The starting design was an 88-residue helical minibinder that laid its second and third helices against an archaeal tRNA(Ile)-lysidine synthase, or possibly a single domain of that enzyme. All the structures and binding effects described here were predicted by computer, and none was measured at the bench.

The target sequence was: MDHLKRDALKRSIAEKERLLVAFSGGVDSSLLAKLAHDVLGDNAECILLDSETLPQSELQYAQNLARSLDLNFRIIKYSIFDFKPFLENTADRCYYCRKRSAQLLKSLAAEKGISCIADGVNLSDCSDFRPGIQASNEEGIWHPFLEAKISKQEIRDMAKAMGLAFYCKPSYACLSTRIPYGERITKESLVLVERSEDILKRMGFGQLRVRAHGQMARIEIPDQDMERAFGCREAIVRELKDAGFKYVTLDLEGFRSGSMNEVL

The binder began as: HELSPEEREERREEGLEQAREMLEEAQEGLRRLLDAGADEETLFAYFFPSLQGLAPFMDDYDVDEDETQRIAAELQNFANQVAEEARR

Predicted starting complex, target first:
Amino acid sequence: MDHLKRDALKRSIAEKERLLVAFSGGVDSSLLAKLAHDVLGDNAECILLDSETLPQSELQYAQNLARSLDLNFRIIKYSIFDFKPFLENTADRCYYCRKRSAQLLKSLAAEKGISCIADGVNLSDCSDFRPGIQASNEEGIWHPFLEAKISKQEIRDMAKAMGLAFYCKPSYACLSTRIPYGERITKESLVLVERSEDILKRMGFGQLRVRAHGQMARIEIPDQDMERAFGCREAIVRELKDAGFKYVTLDLEGFRSGSMNEVL
Amino acid sequence: HELSPEEREERREEGLEQAREMLEEAQEGLRRLLDAGADEETLFAYFFPSLQGLAPFMDDYDVDEDETQRIAAELQNFANQVAEEARR
């Protein structure tokens, strides 16, 4: 079953002859990029869009992963702050982010004479990510995993079967998710969040989020790290206040996906 | 063959302990490479197979995906830190 969907996907890719691939270093886009590279070689050009909402640690990971896979890849820097609807940080944020990304990819594809642009949207995304998918569909982005009816779990299973290390990589949301809906996103807030998360990572915390509620940091960490965080709380408070927060708090509910959808 | 709830928990705890030992070994390996002057590309060439080595703990020991991803995140964070030091 798994190899049948993979073979059909490879045939679809081969039919494109040239392909621009939206690459982020996440599991989905990395599997797509690897499959496209295996089929098309350098005619699969992978584009990493680098903006203020991408943590530098994720950019670094993605660059090194692209090198290890011998991908034909390019980094395109742009500023999300040139796109005012995103900055309002409404519930429609994902639509605007995806629309802008798709438009940038279309401009690049046109310059290169490439007619097909693909992203790693999969069957599992349709239940949770409709506004972003709508935006990319409006711009004509091809969703090969969705077309082949491939779920997130099937993507992980394919990466595993191919011996690819990234199938274990946790999903990582952009820095905008650390800002509550309705609060305007600023360069200063994204820098503050990224710096604060880097501080906690250097202290040895594996999974974490620093949610920025104005001047207050709300730290989310897994239950198994709570005792250690309390034990070094003075260092945590000092470092995050030095970074720019006035109040430093620990979220007792712990690390959980989608917590910022809980608008204050 | 079905394990009892107690047997599954014992297997999971054993797997988690072994995954933690692997994390520590990988971190030590990255430190030794950094101390030997390895560049970022070499550090990540060591890191990616180490990350792949977490897969058996999900498959064979019932360590769940969230726990595996937490350990993977710790390893990635550490690899990023040593790679940053290597760039200086």
């Amino acid at each position: 079953m798994d190899h049948l969907k993979r073979d059909a996907l490879k045939r679809s890719i081969a039919e494109k002859e040239r392909l621009l691939v939206a690459f982020s270093g996440g599991v989905d886009s990395s599997l797509l990029a690897k499959l496209a590279h295996d089929v098309l070689g350098d005619n699969a050009e992978c584009i990493l869009l680098d903006s203020e909402t991408l943590p530098q640690s994720e950019l670094q990971y993605a660059q090194n992963l692209a090198r290890s896979l011998d991908l034909n890849f390019r980094i395109i820097k742009y500023s999300i702050f040139d796109f005012k609807p995103f900055l309002e940080n409404t519930a429609d944020r994902c639509y605007y982010c995806r629309k802008r990304s798709a438009q940038l990819l279309k401009s690049l594809a046109a310059e290169k004479g490439i007619s097909c642009i693909a992203d790693g949207v999969n069957l599992s995304d349709c239940s949770d990510f409709r506004p972003g998918i709508q935006a990319s569909n409006e711009e004509g982005i091809w969703h090969p995993f969705l077309e082949a009816k491939i779920s997130k779990q099937e993507i992980r299973d394919m990466a595993k079967a191919m011996g690819l290390a990234f199938y274990c990589k946790p999903s990582y949301a952009c820095l905008s998710t650390r800002i509550p809906y309705g609060e305007r996103i600023t360069k200063e807030s994204l820098v503050l969040v990224e710096r604060s998360e880097d501080i906690l990572k250097r202290m040895g915390f594996g999974q974490l989020r620093v949610r920025a509620h104005g001047q207050m940091a709300r730290i989310e960490i897994p239950d198994q790290d709570m005792e250690r965080a309390f034990g070094c709380r003075e260092a945590i408070v000092r470092e995050l206040k030095d970074a720019g927060f006035k109040y430093v708090t620990l979220d007792l509910e712990g690390f959980r996906s989608g917590s910022m959808n809980e608008v204050l | 063959h079905e394990l009892s709830p107690e047997e599954r928990e014992e297997r999971r705890e054993e797997g988690l302990e072994q995954a933690r030992e692997m994390l520590e070994e990988a971190q030590e390996g990255l430190r030794r490479l950094l101390d030997a002057g390895a560049d970022e590309e070499t550090l990540f060439a060591y890191f990616f197979p180490s990350l792949q080595g977490l897969a058996p703990f999900m498959d064979d020991y019932d360590v769940d995906e969230d726990e595996t991803q937490r350990i993977a995140a710790e390893l990635q964070n550490f690899a990023n830190q040593v790679a940053e030091e290597a760039r200086r």

The binder's helix 2 set Phe44, Phe47, Phe48 and Leu51 against a patch formed by the target's Tyr61, Asn64, Leu65, Ala165 and Cys168. Helix 3 offered a more polar face, reaching from the target's Arg156 past Pro170 to the loop around Gly206. Each variant was made from the best design up to that point, the incumbent, and was judged against it.

The first mutation was Gln76Ala, in helix 3. The glutamine hydrogen-bonded to the target's Glu58 and Lys169 and leaned against its Tyr61. Predicted affinity fell sharply, and the variant could not be placed reliably on the target. A methyl group makes no hydrogen bonds, so the likely cost was the loss of a well-fitted polar link.

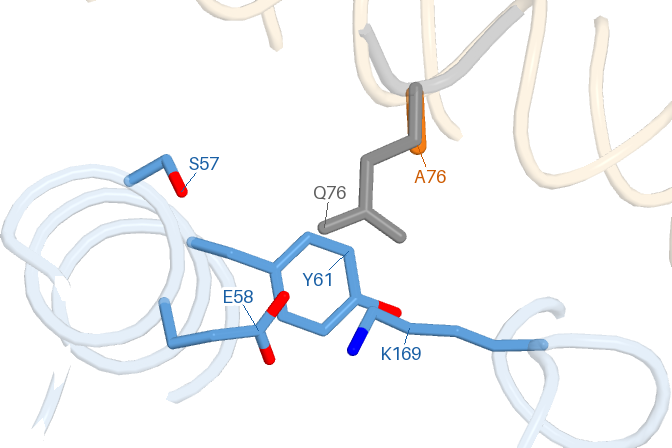
Gln76Ala, with the old side chain in gray, the new one in orange, and the target's Ser57, Glu58, Tyr61 and Lys169 in blue. These views use one predicted model apiece and draw its polar contacts as dashes; only those that persist from model to model count as bonds in the text.

Glu74Leu changed a helix 3 residue that rested on the target's Gly206, close to the like charge of its Asp225. In silico, affinity dropped far below the incumbent's, and the binding arrangement became uncertain. Removing a repulsion might have been expected to help, so the contacts did not explain this result.

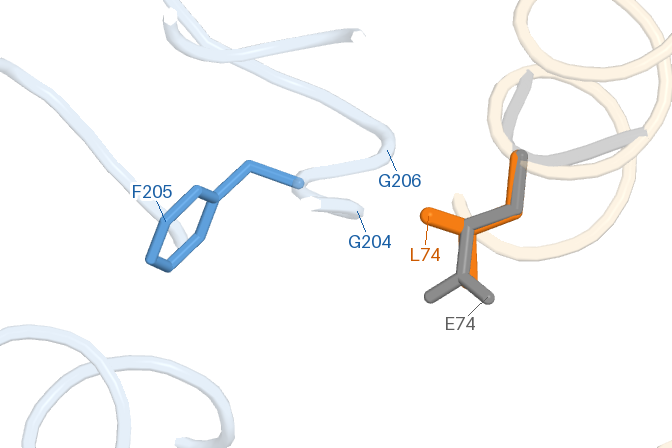
Glu74Leu laid onto the earlier design's pose, beside the target's Gly204, Phe205 and Gly206.

In helix 2, Leu51Ala shortened a side chain that lay against the target's Cys168. The predicted consequence was a large loss, with no dependable model of the complex. Alanine probably left a gap in the hydrophobic contact that leucine had filled.

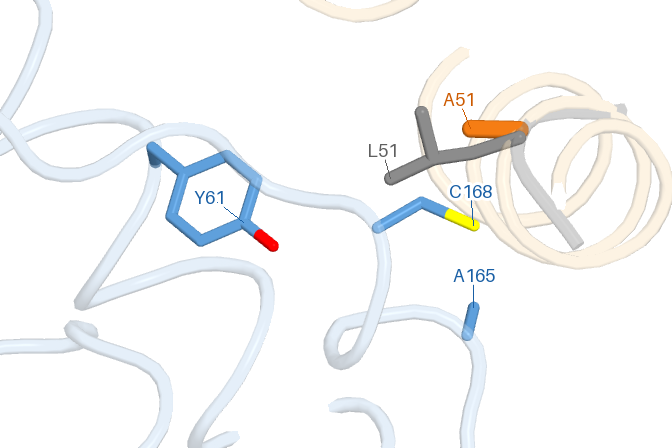
Leu51Ala laid onto the earlier design's pose, with the target's Tyr61, Ala165 and Cys168.

Asn77His came next. This helix 3 asparagine touched the target's Lys201 and hydrogen-bonded to the backbone of its Phe205 and Gly206. Computed affinity decreased steeply, and no clear docking emerged. Bonds to a backbone demand precise geometry, which a bulkier ring presumably could not reproduce.

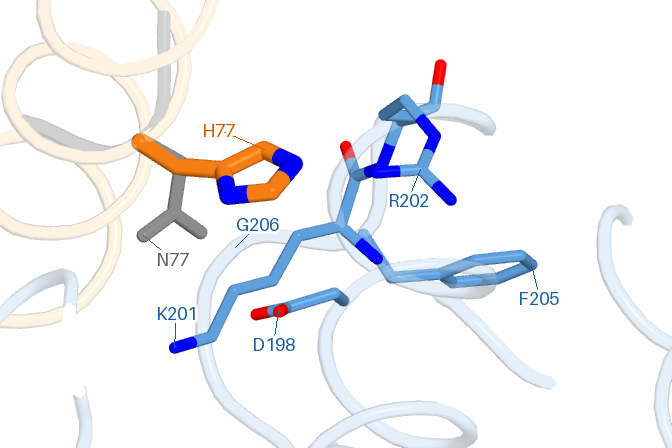
Asn77His laid onto the earlier design's pose, near the target's Lys201, Arg202, Phe205 and Gly206.

Asn77Gln kept the amide that met this loop and lengthened the side chain by one methylene. The variant's predicted affinity declined relative to the incumbent, though less than with histidine, and its placement was again doubtful. Together, the two variants suggested that the loop needed both an amide and asparagine's short reach.

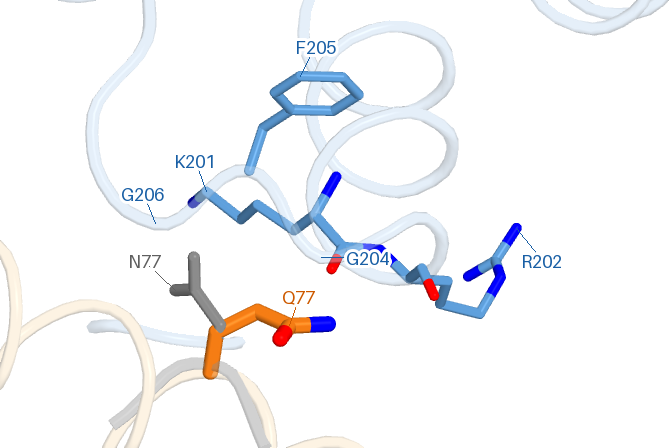
Asn77Gln with the target's Lys201, Arg202 and the Gly204 to Gly206 loop.

Glu65Asn altered a helix 3 residue that formed a salt bridge with the target's Arg156. For complex formation, the prediction was a heavy loss, and the binder had no settled position. A shorter, neutral side chain cannot offset arginine's charge, which may account for the drop.

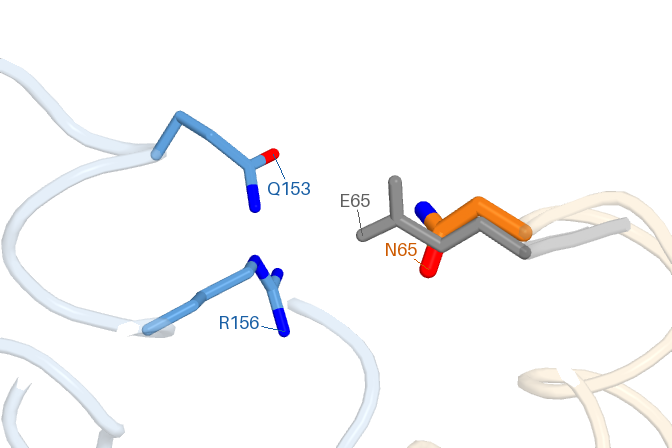
Glu65Asn laid onto the earlier design's pose, with the target's Gln153 and Arg156.

One turn along, Gln69Asn trimmed a side chain that sat against the target's Pro170. Modelled affinity went down markedly, leaving no trustworthy structure to inspect. The amide was retained, so glutamine's extra length was plausibly what allowed it to cover the proline ring.

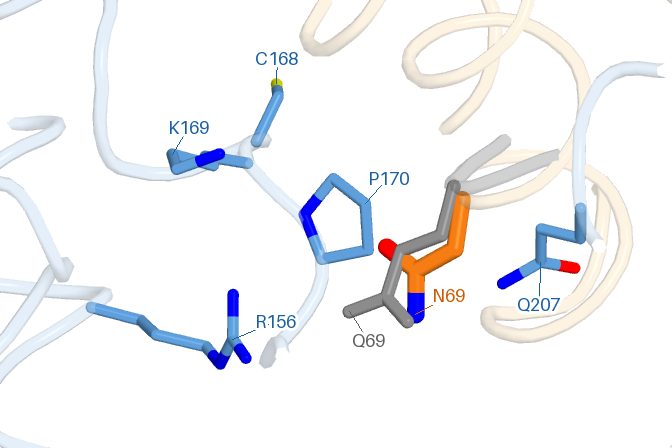
Gln69Asn laid onto the earlier design's pose, among the target's Cys168, Lys169, Pro170 and Gln207.

Back in helix 2, Glu40His replaced a residue that both touched and hydrogen-bonded to the target's Asn64. In silico, this variant fell well short of the incumbent, and its docking was unreliable. Histidine can form hydrogen bonds too, but its ring may have lacked the reach and orientation of the flexible carboxylate.

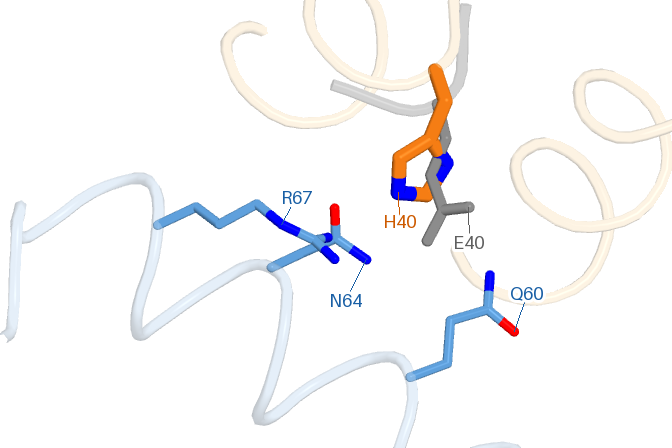
Glu40His laid onto the earlier design's pose, facing the target's Gln60, Asn64 and Arg67.

Gln81Phe lay toward the end of helix 3, where the glutamine hydrogen-bonded to the backbone of the target's Lys201 and rested against its Arg202. The predicted effect was a gain, and the variant became the incumbent. Phenylalanine gave up the hydrogen bond but stayed against Arg202, while the binder's Ala73 picked up a contact with the target's Pro170. An aromatic face sits well on arginine's long chain and flat, charged tip, and that probably outweighed the lost bond.

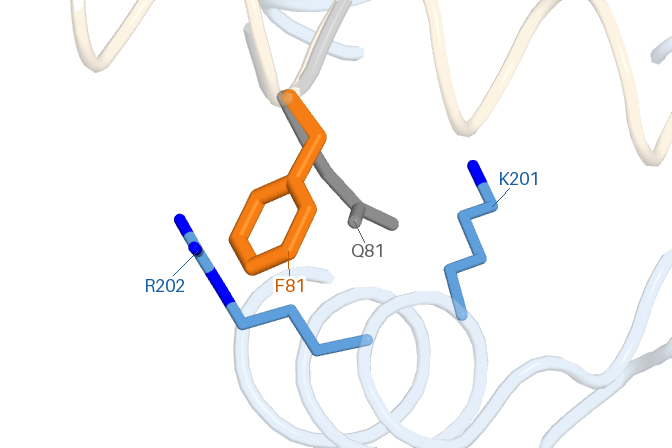
Gln81Phe beside the target's Lys201 and Arg202.

With Phe81 in place, Phe44Tyr added a hydroxyl to a helix 2 ring that lay on the target's Gln60 and Asn64. Predicted affinity decreased greatly. The tyrosine still met Asn64 but no longer Gln60. Perhaps the hydroxyl found no partner and displaced the ring, although the modest change in contacts hardly accounted for so large a fall.

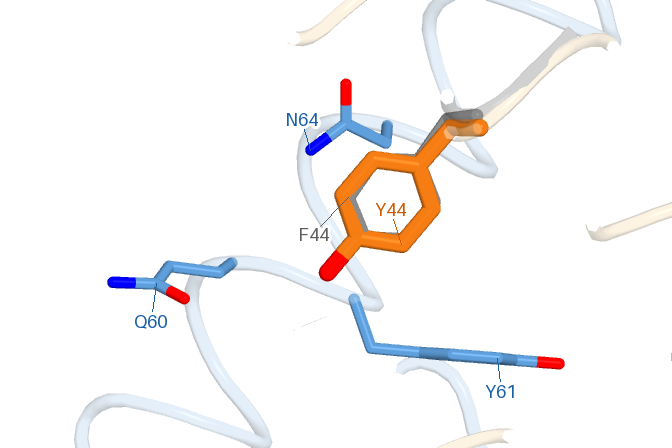
Phe44Tyr with the target's Gln60, Tyr61 and Asn64.

Glu74Arg reversed the charge of a residue that, in this incumbent, only grazed the target's Gly204 and Gly206. Computed affinity ended far below the incumbent's, with no credible binding arrangement. Neither a hydrophobic nor a positive residue had served here, and the sparse contacts did not say why. The glutamate may have mattered to the binder's own structure or overall charge.

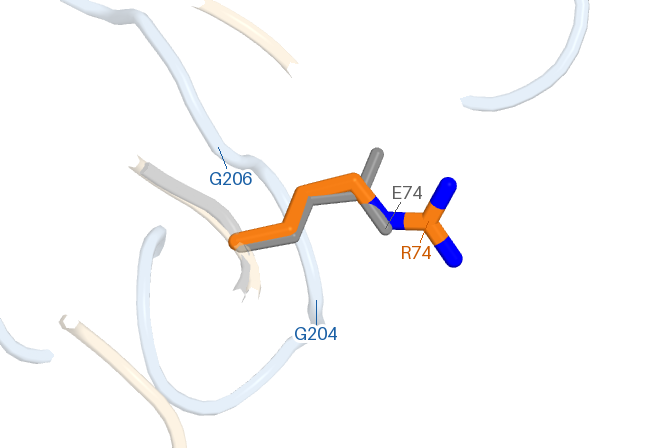
Glu74Arg laid onto the earlier design's pose, next to the target's Gly204 and Gly206.

Glu65Ser put a small hydroxyl-bearing residue in place of the glutamate, which was still paired with the target's Arg156. The outcome was a large predicted loss, and the complex could not be modelled with confidence. Like asparagine, serine is short and uncharged, so both results pointed to a role for the salt bridge in these designs.

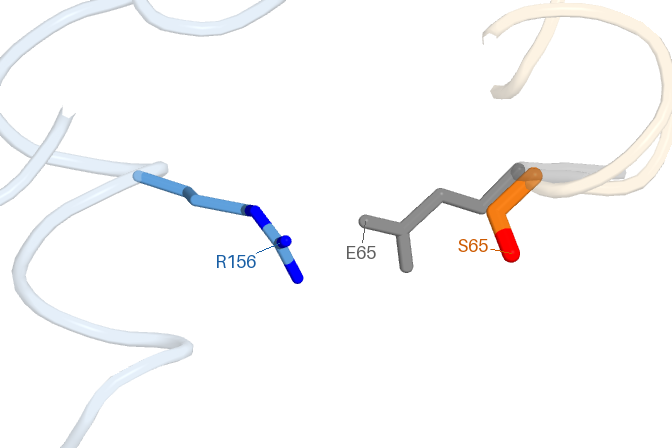
Glu65Ser laid onto the earlier design's pose, opposite the target's Arg156.

Gln76Arg lengthened a residue that now hydrogen-bonded to the target's Glu58 and lay against its Tyr61. Modelled affinity dropped sharply, and the binder's position was left unresolved. Arginine could in principle pair with Glu58, but it would bring bulk and positive charge close to the target's Lys169. Given the alanine result, the site seemed to call for a neutral, polar side chain of glutamine's size.

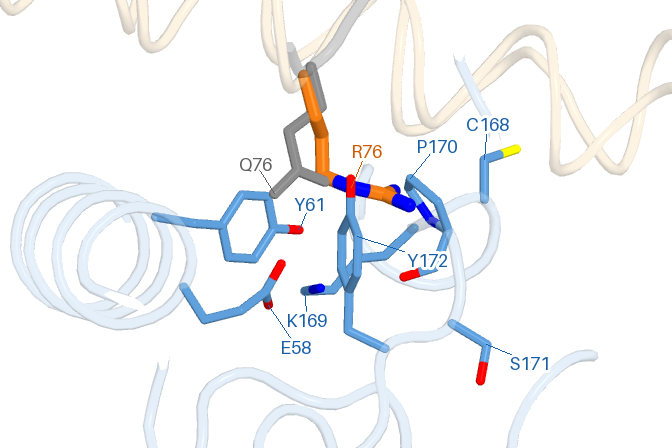
Gln76Arg laid onto the earlier design's pose, with the target's Glu58, Tyr61 and Cys168 to Tyr172.

Ala72Ser added a hydroxyl to a helix 3 residue that just brushed the target's Cys168 and Pro170. In silico, affinity was on par with the incumbent, which was retained. Serine kept only the faint contact with Cys168. Elsewhere, the binder's Glu67 and Gln76 gained hydrogen bonds to the target's Gln224 and Lys169, respectively, while its Ala73 lost touch with Pro170. These small shifts apparently cancelled out.

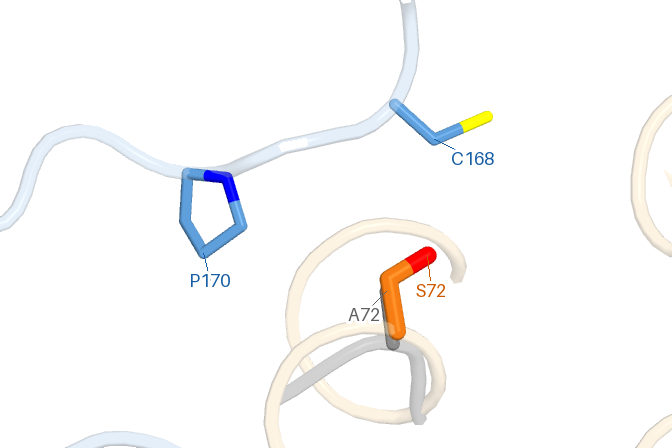
Ala72Ser near the target's Cys168 and Pro170.

Glu84Arg flipped the charge of a helix 3 residue that, in the incumbent, made a salt bridge with the target's Arg202. The predicted result was a severe loss, without a reliable docked structure. The likely reason was that an attraction had been turned into a repulsion between arginines.

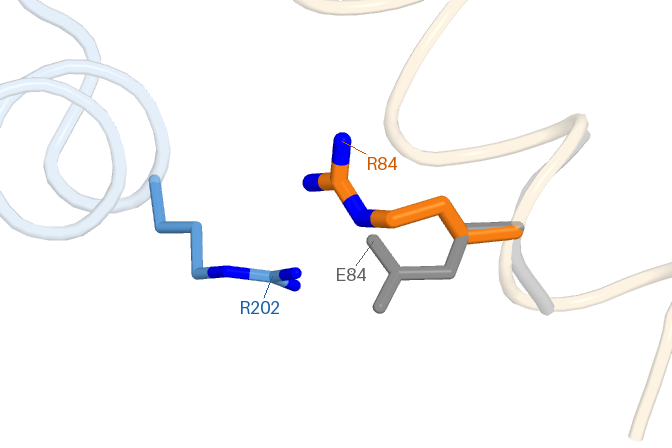
Glu84Arg laid onto the earlier design's pose, facing the target's Arg202.

Arg70Asn shortened a helix 3 side chain that stretched across the target's Pro222 and Gln224. Predicted affinity increased, and this variant took over as the incumbent. Asn70 hydrogen-bonded to the target's Asp225 and to the backbone of its Gln207, and its own backbone also bonded to Gln207. The binder's Gln76 regained its bond to the target's Lys169. The compact amide probably let the helix settle against the loop, exchanging loose surface contact for directed bonds.

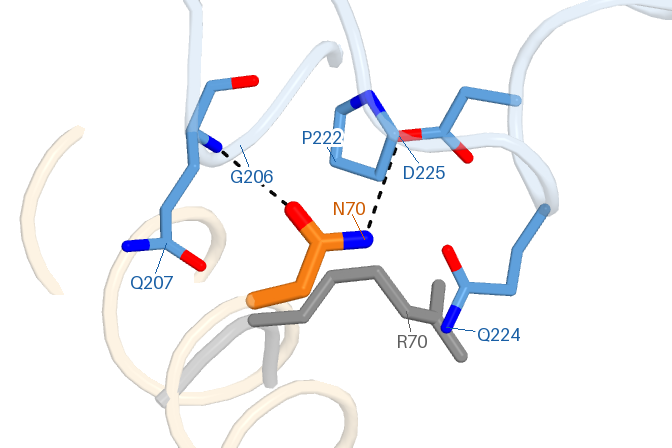
Arg70Asn with the target's Gly206, Gln207, Pro222, Gln224 and Asp225.

On the design carrying Phe81 and Asn70, Asn80Tyr enlarged a helix 3 residue that touched the target's Gln60. Computed affinity improved over the incumbent, and the mutation was kept. The tyrosine spread across the target's Gln56, Ser57 and Gln60, and the neighboring Phe81 now reached the target's Asp198. The broader contact seemingly more than paid for losing the salt bridge between the binder's Glu84 and the target's Arg202. That also suggested that Glu84Arg had suffered more from the added positive charge than from the missing bridge.

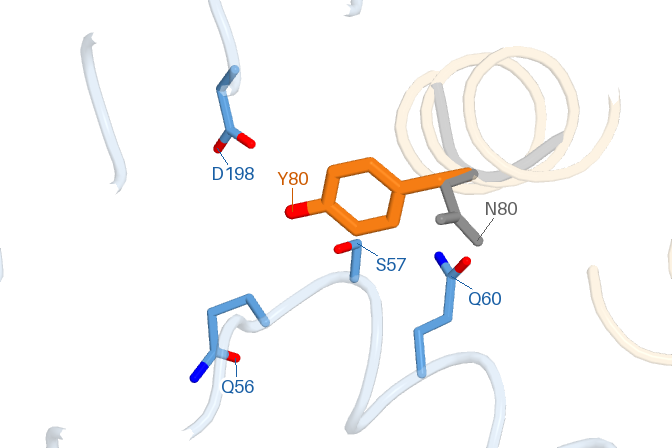
Asn80Tyr with the target's Gln56, Ser57, Gln60 and Asp198.

The best design overall therefore combined Arg70Asn, Asn80Tyr and Gln81Phe. It had a confidently modelled interface and was predicted to bind far better than the starting design.

Its sequence was: HELSPEEREERREEGLEQAREMLEEAQEGLRRLLDAGADEETLFAYFFPSLQGLAPFMDDYDVDEDETQNIAAELQNFAYFVAEEARR

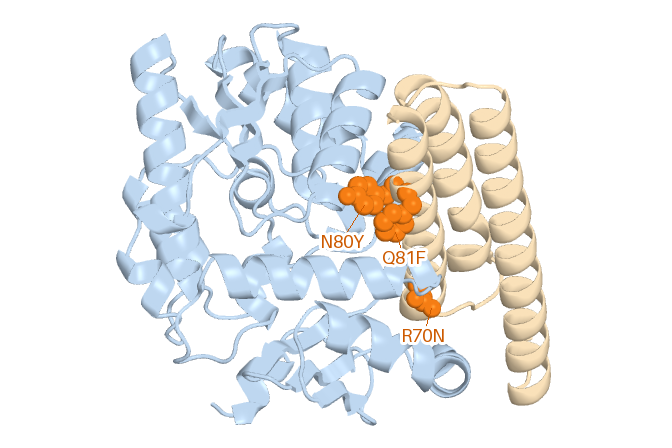
The whole final complex, with the target in pale blue, the binder in pale orange, and the side chains that differ from the start as orange spheres.

So what did this target want from a binder? On helix 2, the predictions favored a hydrophobic face, with leucine at position 51 against the target's Cys168 and phenylalanine at 44, plus glutamate at 40 to bond with the target's Asn64. The binder's Phe47 and Phe48 covered the target's Tyr61, though neither was varied.

On helix 3, they favored amides of just the right length: glutamine at 69 and 76, and asparagine at 70 and 77, where the target's loop exposed its backbone. Toward the end of that helix they favored aromatics, with Tyr80 over the target's Gln56, Ser57 and Gln60, and Phe81 over its Asp198, Lys201 and Arg202. Position 72 accepted alanine or serine.

They also favored keeping glutamate at 74, for reasons that remained unclear, and at 65, although in the final model it was the binder's Asp59 that paired with the target's Arg156, as well as Lys160. The changes to avoid, on these predictions, were shrinking Leu51, adding a hydroxyl to Phe44, resizing the amides at 69, 76 and 77, and placing histidine at 40 or arginine at 74, 76 or 84.